The target is an aminoglycoside phosphotransferase domain-containing protein from Gallibacterium.

Target sequence: MTRGSEIITIADQRYVVRYQTPELALLGVDRAREAAVLNYLAAVDNKAMIFPTMIEQHSQQLVVSYIWGKTAKKWTKPLLKKVAVALKQLQQQTVFAALDEVNIIERCSALAKYAPNLIAPTIEPQLTELKSLCHFDLHLGNIVKTGQKLAFIDWEYAGSAHPFWELALFLQANHLTKRQENYFLKHYFSDHPLLSFRQWQAQKKSCLQWADYLIALWLICHQQLN

Starting minibinder sequence: LSPQQQQIARKFAAILTAELDAGNVTNVRRLQEFADEFIRKEPIRTGGDPALFPQRFIVYLIIIGIELWLEWEERERRLGRYRPQ

Co-folded model of the target and the binder:
Amino acid sequence: MTRGSEIITIADQRYVVRYQTPELALLGVDRAREAAVLNYLAAVDNKAMIFPTMIEQHSQQLVVSYIWGKTAKKWTKPLLKKVAVALKQLQQQTVFAALDEVNIIERCSALAKYAPNLIAPTIEPQLTELKSLCHFDLHLGNIVKTGQKLAFIDWEYAGSAHPFWELALFLQANHLTKRQENYFLKHYFSDHPLLSFRQWQAQKKSCLQWADYLIALWLICHQQLN
Amino acid sequence: LSPQQQQIARKFAAILTAELDAGNVTNVRRLQEFADEFIRKEPIRTGGDPALFPQRFIVYLIIIGIELWLEWEERERRLGRYRPQ
Repeated sequence: MTRGSEIITIADQRYVVRYQTPELALLGVDRAREAAVLNYLAAVDNKAMIFPTMIEQHSQQLVVSYIWGKTAKKWTKPLLKKVAVALKQLQQQTVFAALDEVNIIERCSALAKYAPNLIAPTIEPQLTELKSLCHFDLHLGNIVKTGQKLAFIDWEYAGSAHPFWELALFLQANHLTKRQENYFLKHYFSDHPLLSFRQWQAQKKSCLQWADYLIALWLICHQQLN
Repeated sequence: LSPQQQQIARKFAAILTAELDAGNVTNVRRLQEFADEFIRKEPIRTGGDPALFPQRFIVYLIIIGIELWLEWEERERRLGRYRPQ
């Protein structure tokens, strides 16, 4: 259970309180950026998706809607396809200036002093200037099935970034088989207006190394701060 | 907030602070239980108007409660008495 989020029930209605601590801020959580992302998502016209809605904000505390539904216990091809198509749809739109950038290499630098024995990658990926909405914490626990729709929840790490950072973190966090990975990527890149699989192949090794580094840093820092 | 709601919020904060100091609210579940009871009882105890508790005001009380609980938790960590729940 990650600190900073609590389901509460007041007068028979459920809310999710999203709060902040200095430790969460160090780990990359930003409730003001999360609020901006939720406001952006409220304007997205997507019949296949539901998102949490912003109910109230006070400084670094949010109250958001509770999303009713079930999480999956394992990855299946239908779920991988739905997630790949949903990410493509969110990430084939140009970034607007209202969303703050999340720079993955800078996040690593902010955490590196707490894990000085971990060695940073030496090669930075050569990515285009494309910035789209990235969730940055997609796993089975943050994907809710509700009827025929999906909901991505828990947008506390989300922001503006190149979509290959999302792909790298998704792949490193979800332990897909090679067949599952290939299936996901096929549907993500199919008819993608801005990005190609060939571009991913050229940069994926560097992106994946930095994603591994960030995940390792995050785990070490989380253990030390708790 | 109306003047009446401001007074209610100050009372909520004062009582919650006392409950935190007494060790009666050690986690967010207990905080929710405190808030539920306060909201339910306050109109009855004061003869006040139940309409003083619209959703926006209830959310405001929750925010105050979380801020006070975080301050209490930080103090307990400094004093070496913290127990995660």

The structures described here are predicted, and every binding outcome is computed from them rather than measured.

The first design carries I63Q, in helix 3 of the binder, where the isoleucine rests against target strand residues E56 and H58. In this mutant, predicted binding is preserved. The glutamine lies against target E56, Q61 and V63, with a backbone hydrogen bond to Q61, and binder D36 gains a hydrogen bond to the backbone of target A11. These polar contacts may offset the loss of a hydrophobic side chain. The starting design remains the parent sequence, the best so far and the basis for further mutation.

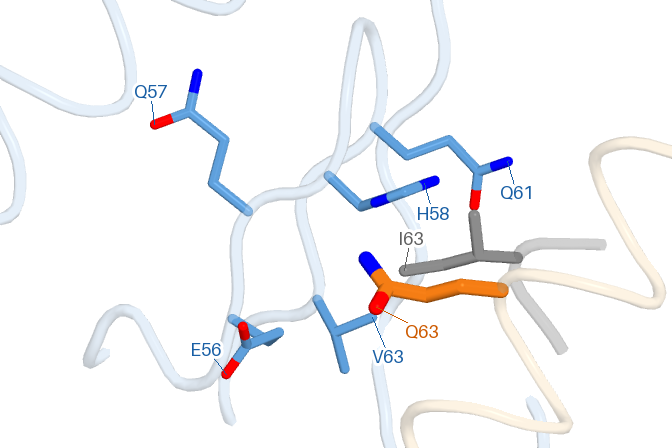
Binder I63Q with target E56, Q57, H58, Q61 and V63, showing the old side chain in gray, the new one in orange and target residues in blue. Only one of the repeated predictions is pictured each time, with dashes for its possible hydrogen bonds; the text goes by what most predictions agree on, which may be fewer bonds.

D36N alters a helix 2 aspartate that only grazes target T9, I10 and A11. Introducing it gives a large improvement in predicted binding. The asparagine hydrogen-bonds to the backbone of target T9 and A11 and sits against I10. Nearby, binder V28 and I66 reach target I8, while binder I62 trades I8 for target Y15. The likely reason is that an amide can donate hydrogen bonds to backbone carbonyls, which a charged carboxylate cannot, and is less costly to bury. This design becomes the parent sequence.

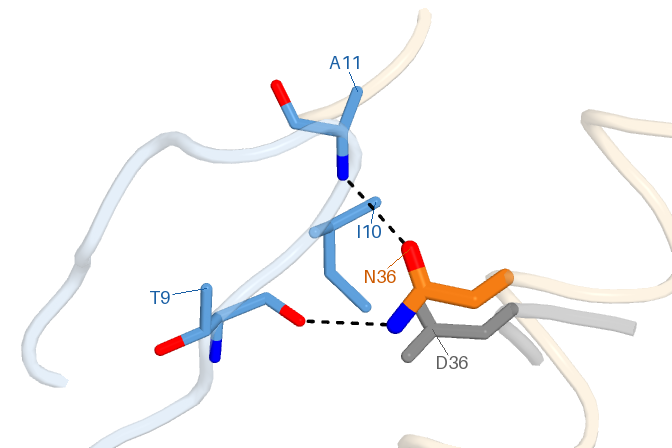
Binder D36N beside target T9, I10 and A11.

L70F places an aromatic ring in helix 3, where the leucine contacts Y19 in a target loop. Introduced into this binder, it is a setback for predicted binding. The phenylalanine still contacts Y19 and finds no new partner, so the contacts do not explain the decline, although the larger, flatter side chain may fit less comfortably. L70 is retained.

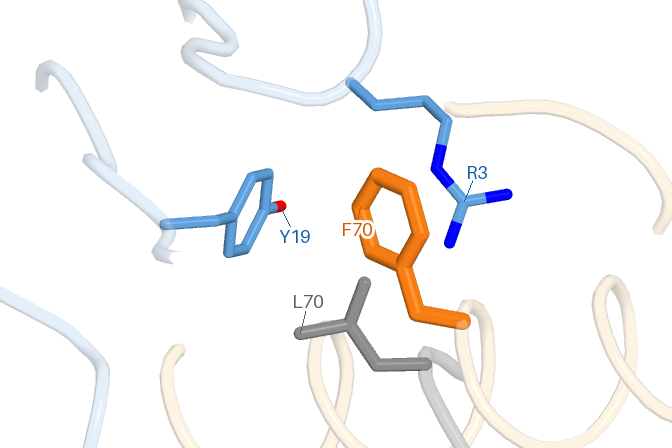
Binder L70F with target R3 and Y19.

V28R replaces a small helix 2 side chain that lies against target E6 and I8. With this mutation, the binder is predicted to hold the target far less tightly. The model cannot place the variant reliably, so no new contacts can be assigned. Although arginine could in principle pair with target E6, a long, charged side chain may be hard to accommodate beside the hydrophobic I8. The parent sequence keeps V28.

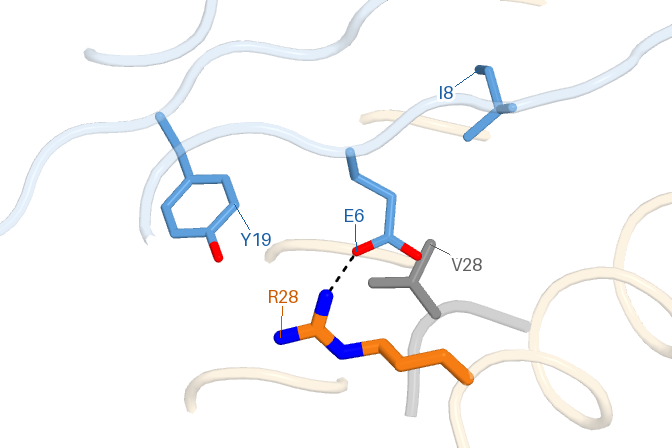
Binder V28R near target E6, I8 and Y19.

I63Q is next made in the parent sequence containing N36, where the isoleucine contacts target E56, H58 and V63. Its effect on predicted binding is negative. The glutamine exchanges target H58 for Q61, but without the hydrogen bond seen earlier. Since binder N36 already engages target A11, there may also be less to gain elsewhere in return for the lost hydrophobic surface. I63 stays.

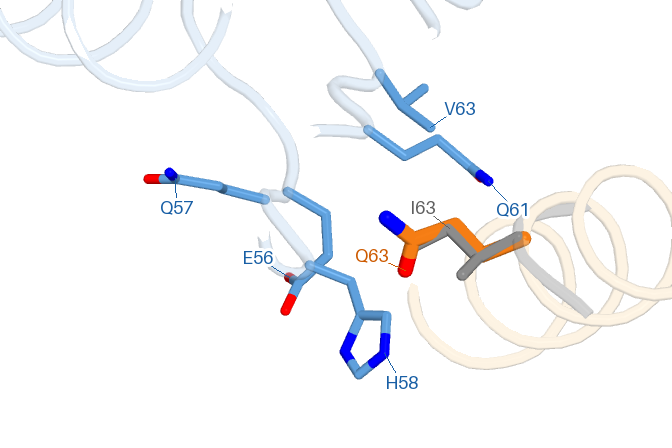
Binder I63Q among target E56, Q57, H58, Q61 and V63.

E67L removes the charge from a helix 3 position that makes only marginal contact with target H58 and Q61. The consequence is that predicted binding worsens sharply. No dependable bound arrangement emerges, and the sparse contacts of the glutamate do not account for so large a loss. One possibility is that this position, next to polar target side chains, needs to be polar itself. The mutation is not carried forward.

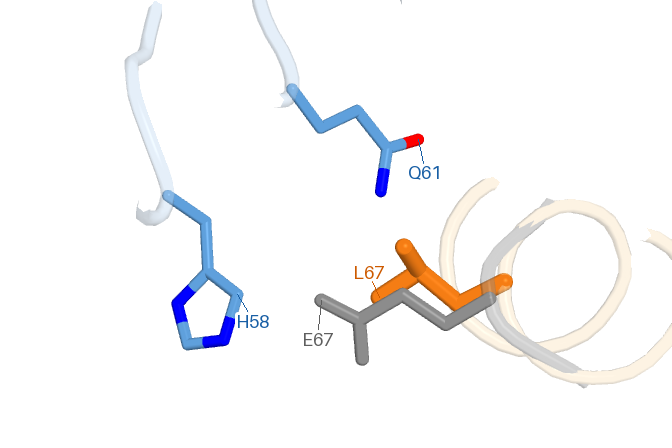
Binder E67L, laid onto the pose of the parent sequence, with target H58 and Q61.

I66F enlarges a helix 3 residue that touches target I8, V17, Y19 and Q61. In this mutant, predicted binding is enhanced. The ring keeps target I8 and V17, adds E6, and gives up Y19 and Q61. Binder Q32 now reaches target I10, and target I8 regains binder I62 while losing binder V28. The broad aromatic face probably covers the nonpolar surface of the target strands better than isoleucine does. I66F joins D36N in the parent sequence.

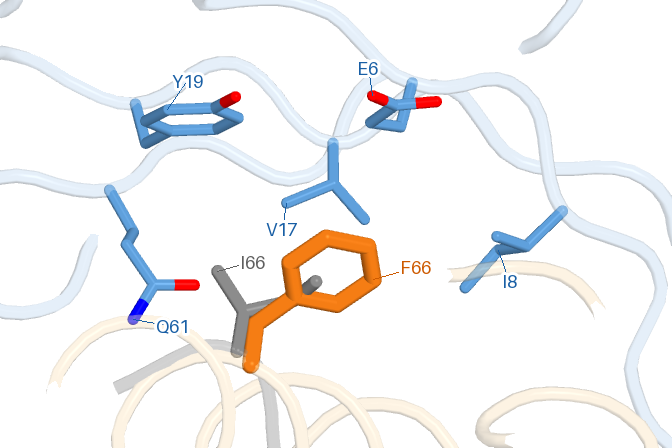
Binder I66F with target E6, I8, V17, Y19 and Q61.

Q32E puts a negative charge on a helix 2 residue that lies along target I8, T9 and I10 and hydrogen-bonds to the T9 backbone. Introducing it yields an improvement in predicted binding. The glutamate retains that hydrogen bond and the I8 contact but loses the remaining packing, so the gain does not come from added contacts. A carboxylate may simply be a stronger acceptor for a backbone NH group. The parent sequence now carries Q32E+D36N+I66F.

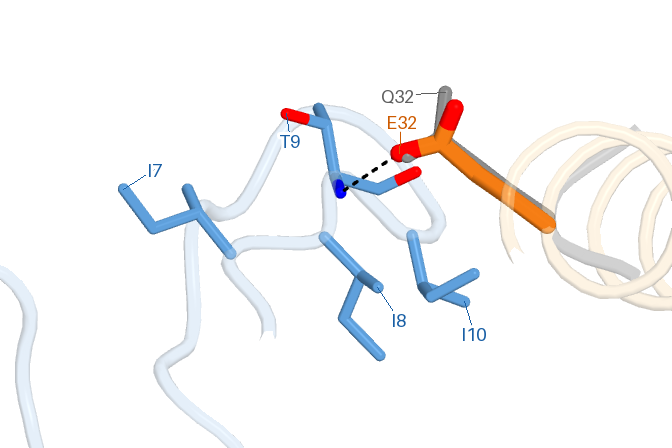
Binder Q32E alongside target I7, I8, T9 and I10.

E67D shortens the acidic helix 3 side chain that brushes target H58 and Q61. In this binder, it is a neutral change for predicted binding. The aspartate forms a hydrogen bond to target Q61, which perhaps does little more than replace one made with water. Set beside E67L, the result suggests that polarity or charge matters more here than length. The parent sequence is unchanged.

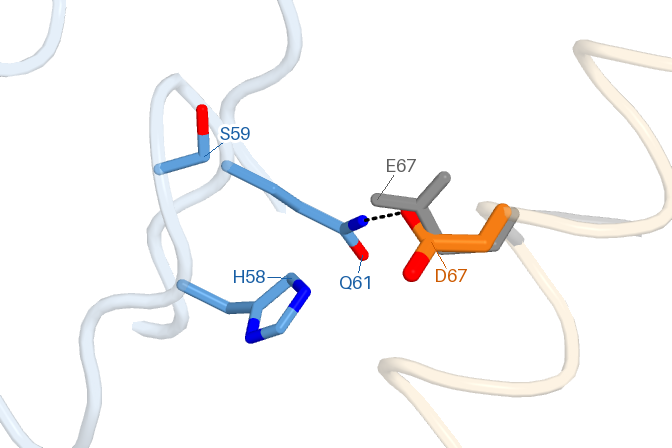
Binder E67D with target H58, S59 and Q61.

A35I adds branched hydrophobic bulk to helix 2, where the alanine scarcely reaches target I10. With this mutation, the binder is predicted to bind more tightly. The isoleucine settles against I10, a strand residue that binder N36, I58 and I62 also contact. It probably fills space left open by the alanine and shields more of this nonpolar side chain from water. A35I is added to the parent sequence.

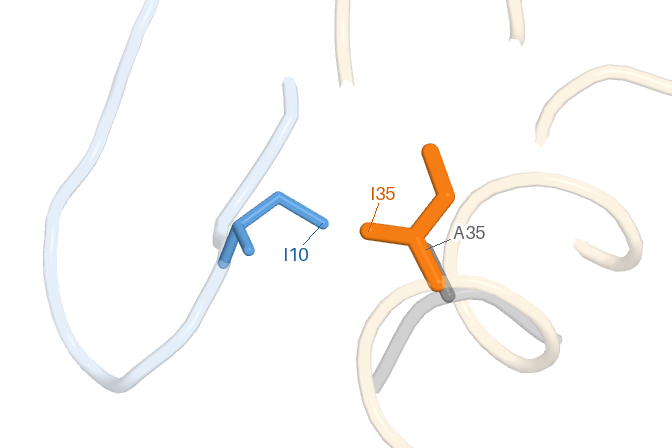
Binder A35I next to target I10.

V59A trims a helix 3 residue nestled among target Y15, I55, E56 and V63. Its effect on predicted binding is neutral. The alanine loses Y15 but keeps the other partners. Meanwhile, binder I58 picks up target Y15, binder Q55 meets target I55, and binder R56 forms a salt bridge with target E56. These adjustments plausibly make up for the smaller side chain. The parent sequence keeps V59.

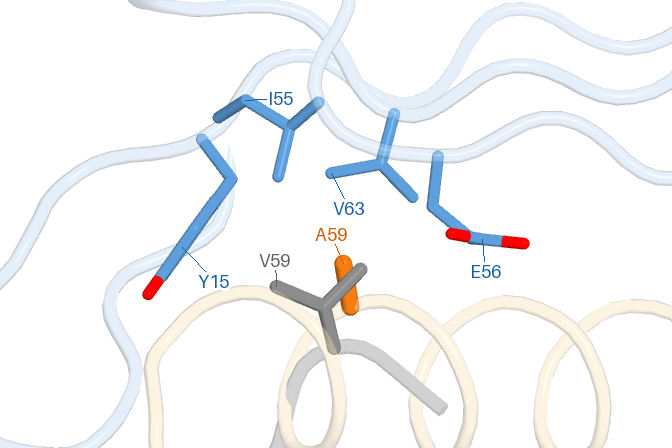
Binder V59A with target Y15, I55, E56 and V63.

N36R replaces the helix 2 amide that hydrogen-bonds to the backbone of target T9 and A11 and leans on I10. As a result, predicted binding worsens. The arginine keeps the bond to T9 but loses A11 and I10, and a new salt bridge between binder R77 and target E23 does not appear to compensate. Arginine can donate hydrogen bonds, but it is probably too long to fit this stretch of backbone as asparagine does. N36 is retained.

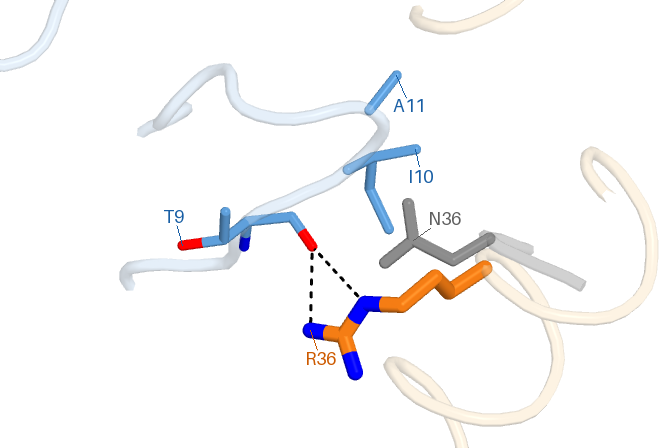
Binder N36R beside target T9, I10 and A11.

F66N substitutes a small polar residue for the helix 3 ring that covers target E6, I8 and V17. In this mutant, predicted binding is greatly diminished. The asparagine hydrogen-bonds to target Q61 and makes none of the ring's contacts. Binder I62 also loses target I8, and binder E73 and R77 no longer interact with target R3. The spread of these losses suggests that hydrophobic bulk at position 66 helps seat much of helix 3. F66 stays in the parent sequence.

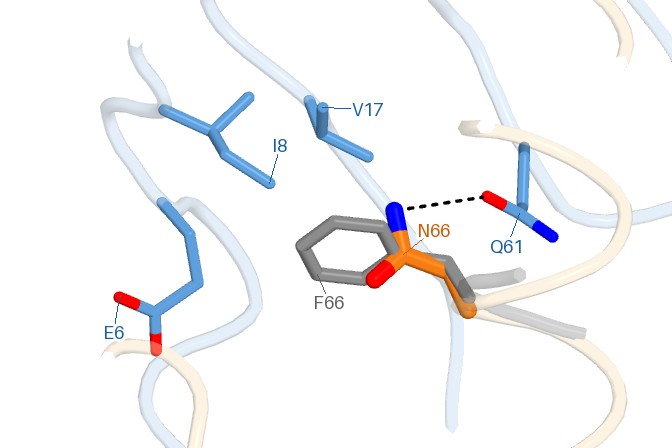
Binder F66N with target E6, I8, V17 and Q61.

Q55E converts a helix 3 amide, hydrogen-bonded to target Y15, into a carboxylate. Introducing it produces no appreciable shift in predicted binding. The glutamate keeps the hydrogen bond and also rests against the tyrosine. Either side chain can accept a hydrogen bond from a tyrosine hydroxyl, which may explain why they perform alike. The parent sequence keeps Q55.

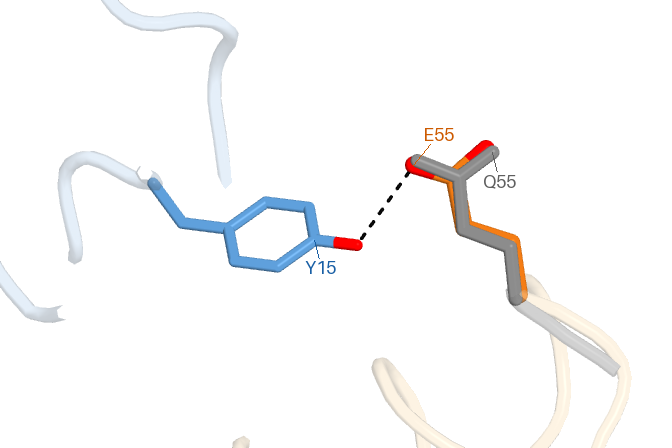
Binder Q55E next to target Y15.

E32R reverses the charge of the helix 2 residue that contacts target I8 and hydrogen-bonds to the T9 backbone. Introduced into this binder, it is a major setback for predicted binding. The arginine loses both interactions and only skims target T9 and I10. Its side chain cannot accept a hydrogen bond as glutamine and glutamate can, which supports the inference that this position needs an acceptor. E32 is retained.

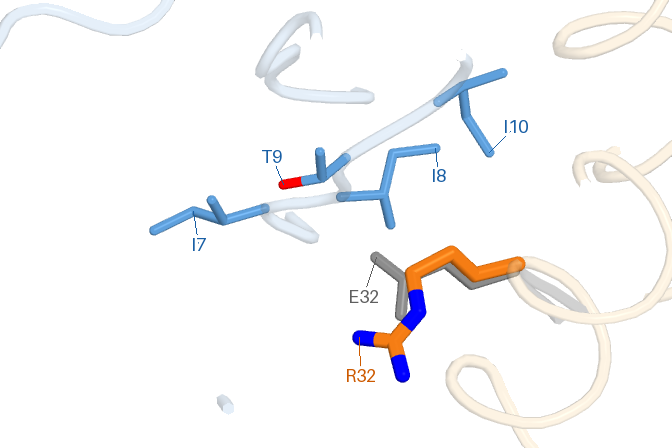
Binder E32R alongside target I7, I8, T9 and I10.

E73T replaces the helix 3 glutamate that forms a salt bridge with target loop residue R3. With this mutation, the binder is predicted to bind about as tightly as before. The threonine has no consistent partner on the target, but binder R77 also ceases to sit near the similarly charged R3. The lost attraction and the relieved repulsion may cancel, or the salt bridge may contribute little to begin with. The mutation is not adopted.

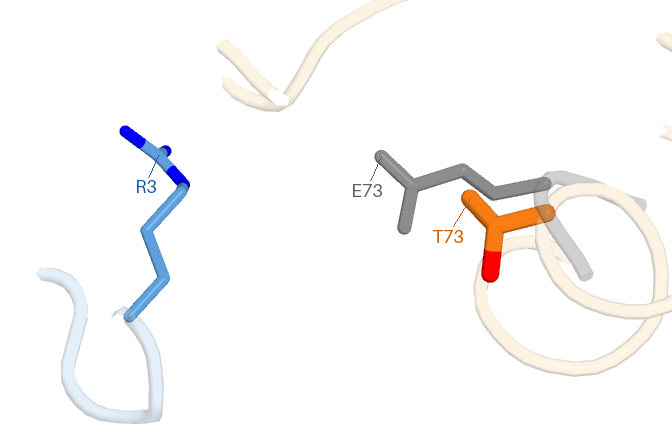
Binder E73T with target R3.

E67D is made again, now in the parent sequence containing I35, where the glutamate still lies at the fringe of target H58 and Q61. Its effect on predicted binding is neutral. The aspartate hydrogen-bonds to both target residues this time, again without a clear benefit, possibly because water competes for the same groups. E67 remains.

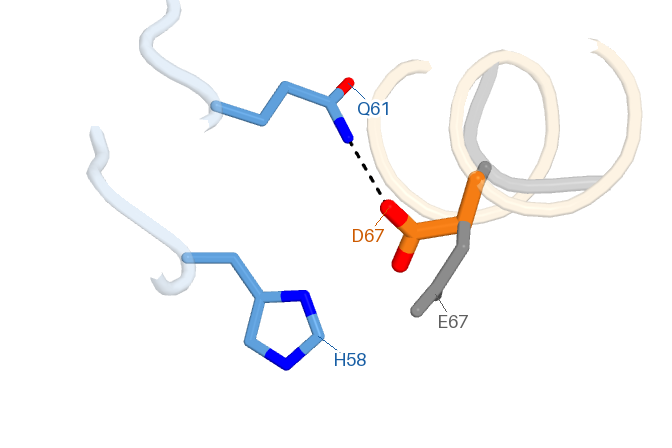
Binder E67D beside target H58 and Q61.

The best design overall is Q32E+A35I+D36N+I66F. It is predicted to bind far better than the starting design, and its interface is modelled with confidence.

Final sequence: LSPQQQQIARKFAAILTAELDAGNVTNVRRLEEFINEFIRKEPIRTGGDPALFPQRFIVYLIIIGFELWLEWEERERRLGRYRPQ

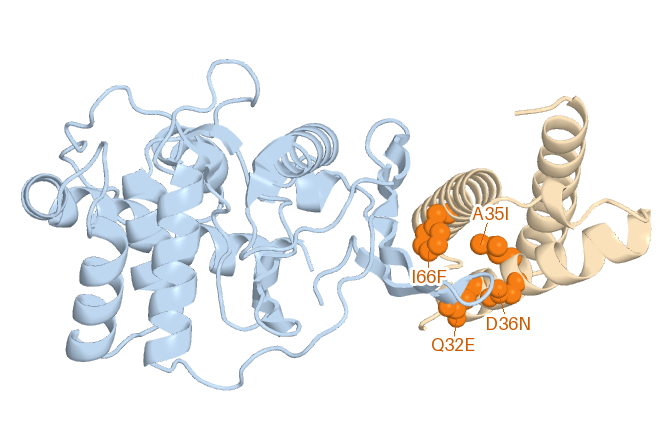
The whole final complex, with the target in pale blue, the binder in pale orange and the side chains that differ from the start as orange spheres.

The predictions favor a binder that hydrogen-bonds to the target backbone at T9 and A11 while covering the hydrophobic strand surface formed by I8, I10, Y15, V17 and V63. On binder helix 2, position 32 calls for an acceptor, with glutamate ahead of glutamine, and position 36 for a compact amide, with asparagine ahead of both aspartate and arginine. Position 35 is best served by a hydrophobic residue large enough to reach target I10, such as isoleucine.

On binder helix 3, the predictions favor phenylalanine at 66, over target I8 and V17, supported by isoleucine at 63 and leucine at 70. Binder I58 and I62 also line this surface, though neither is varied. There is more latitude at 55 (glutamine or glutamate), 59 (valine or alanine), 67 (either acidic residue) and 73 (glutamate or threonine).

The binder substitutions most strongly disfavored are arginine at 28 or 32, the small polar asparagine at 66 and the nonpolar leucine at 67. Arginine at 36, phenylalanine at 70 and, once N36 is present, glutamine at 63 carry smaller predicted costs and are also best avoided.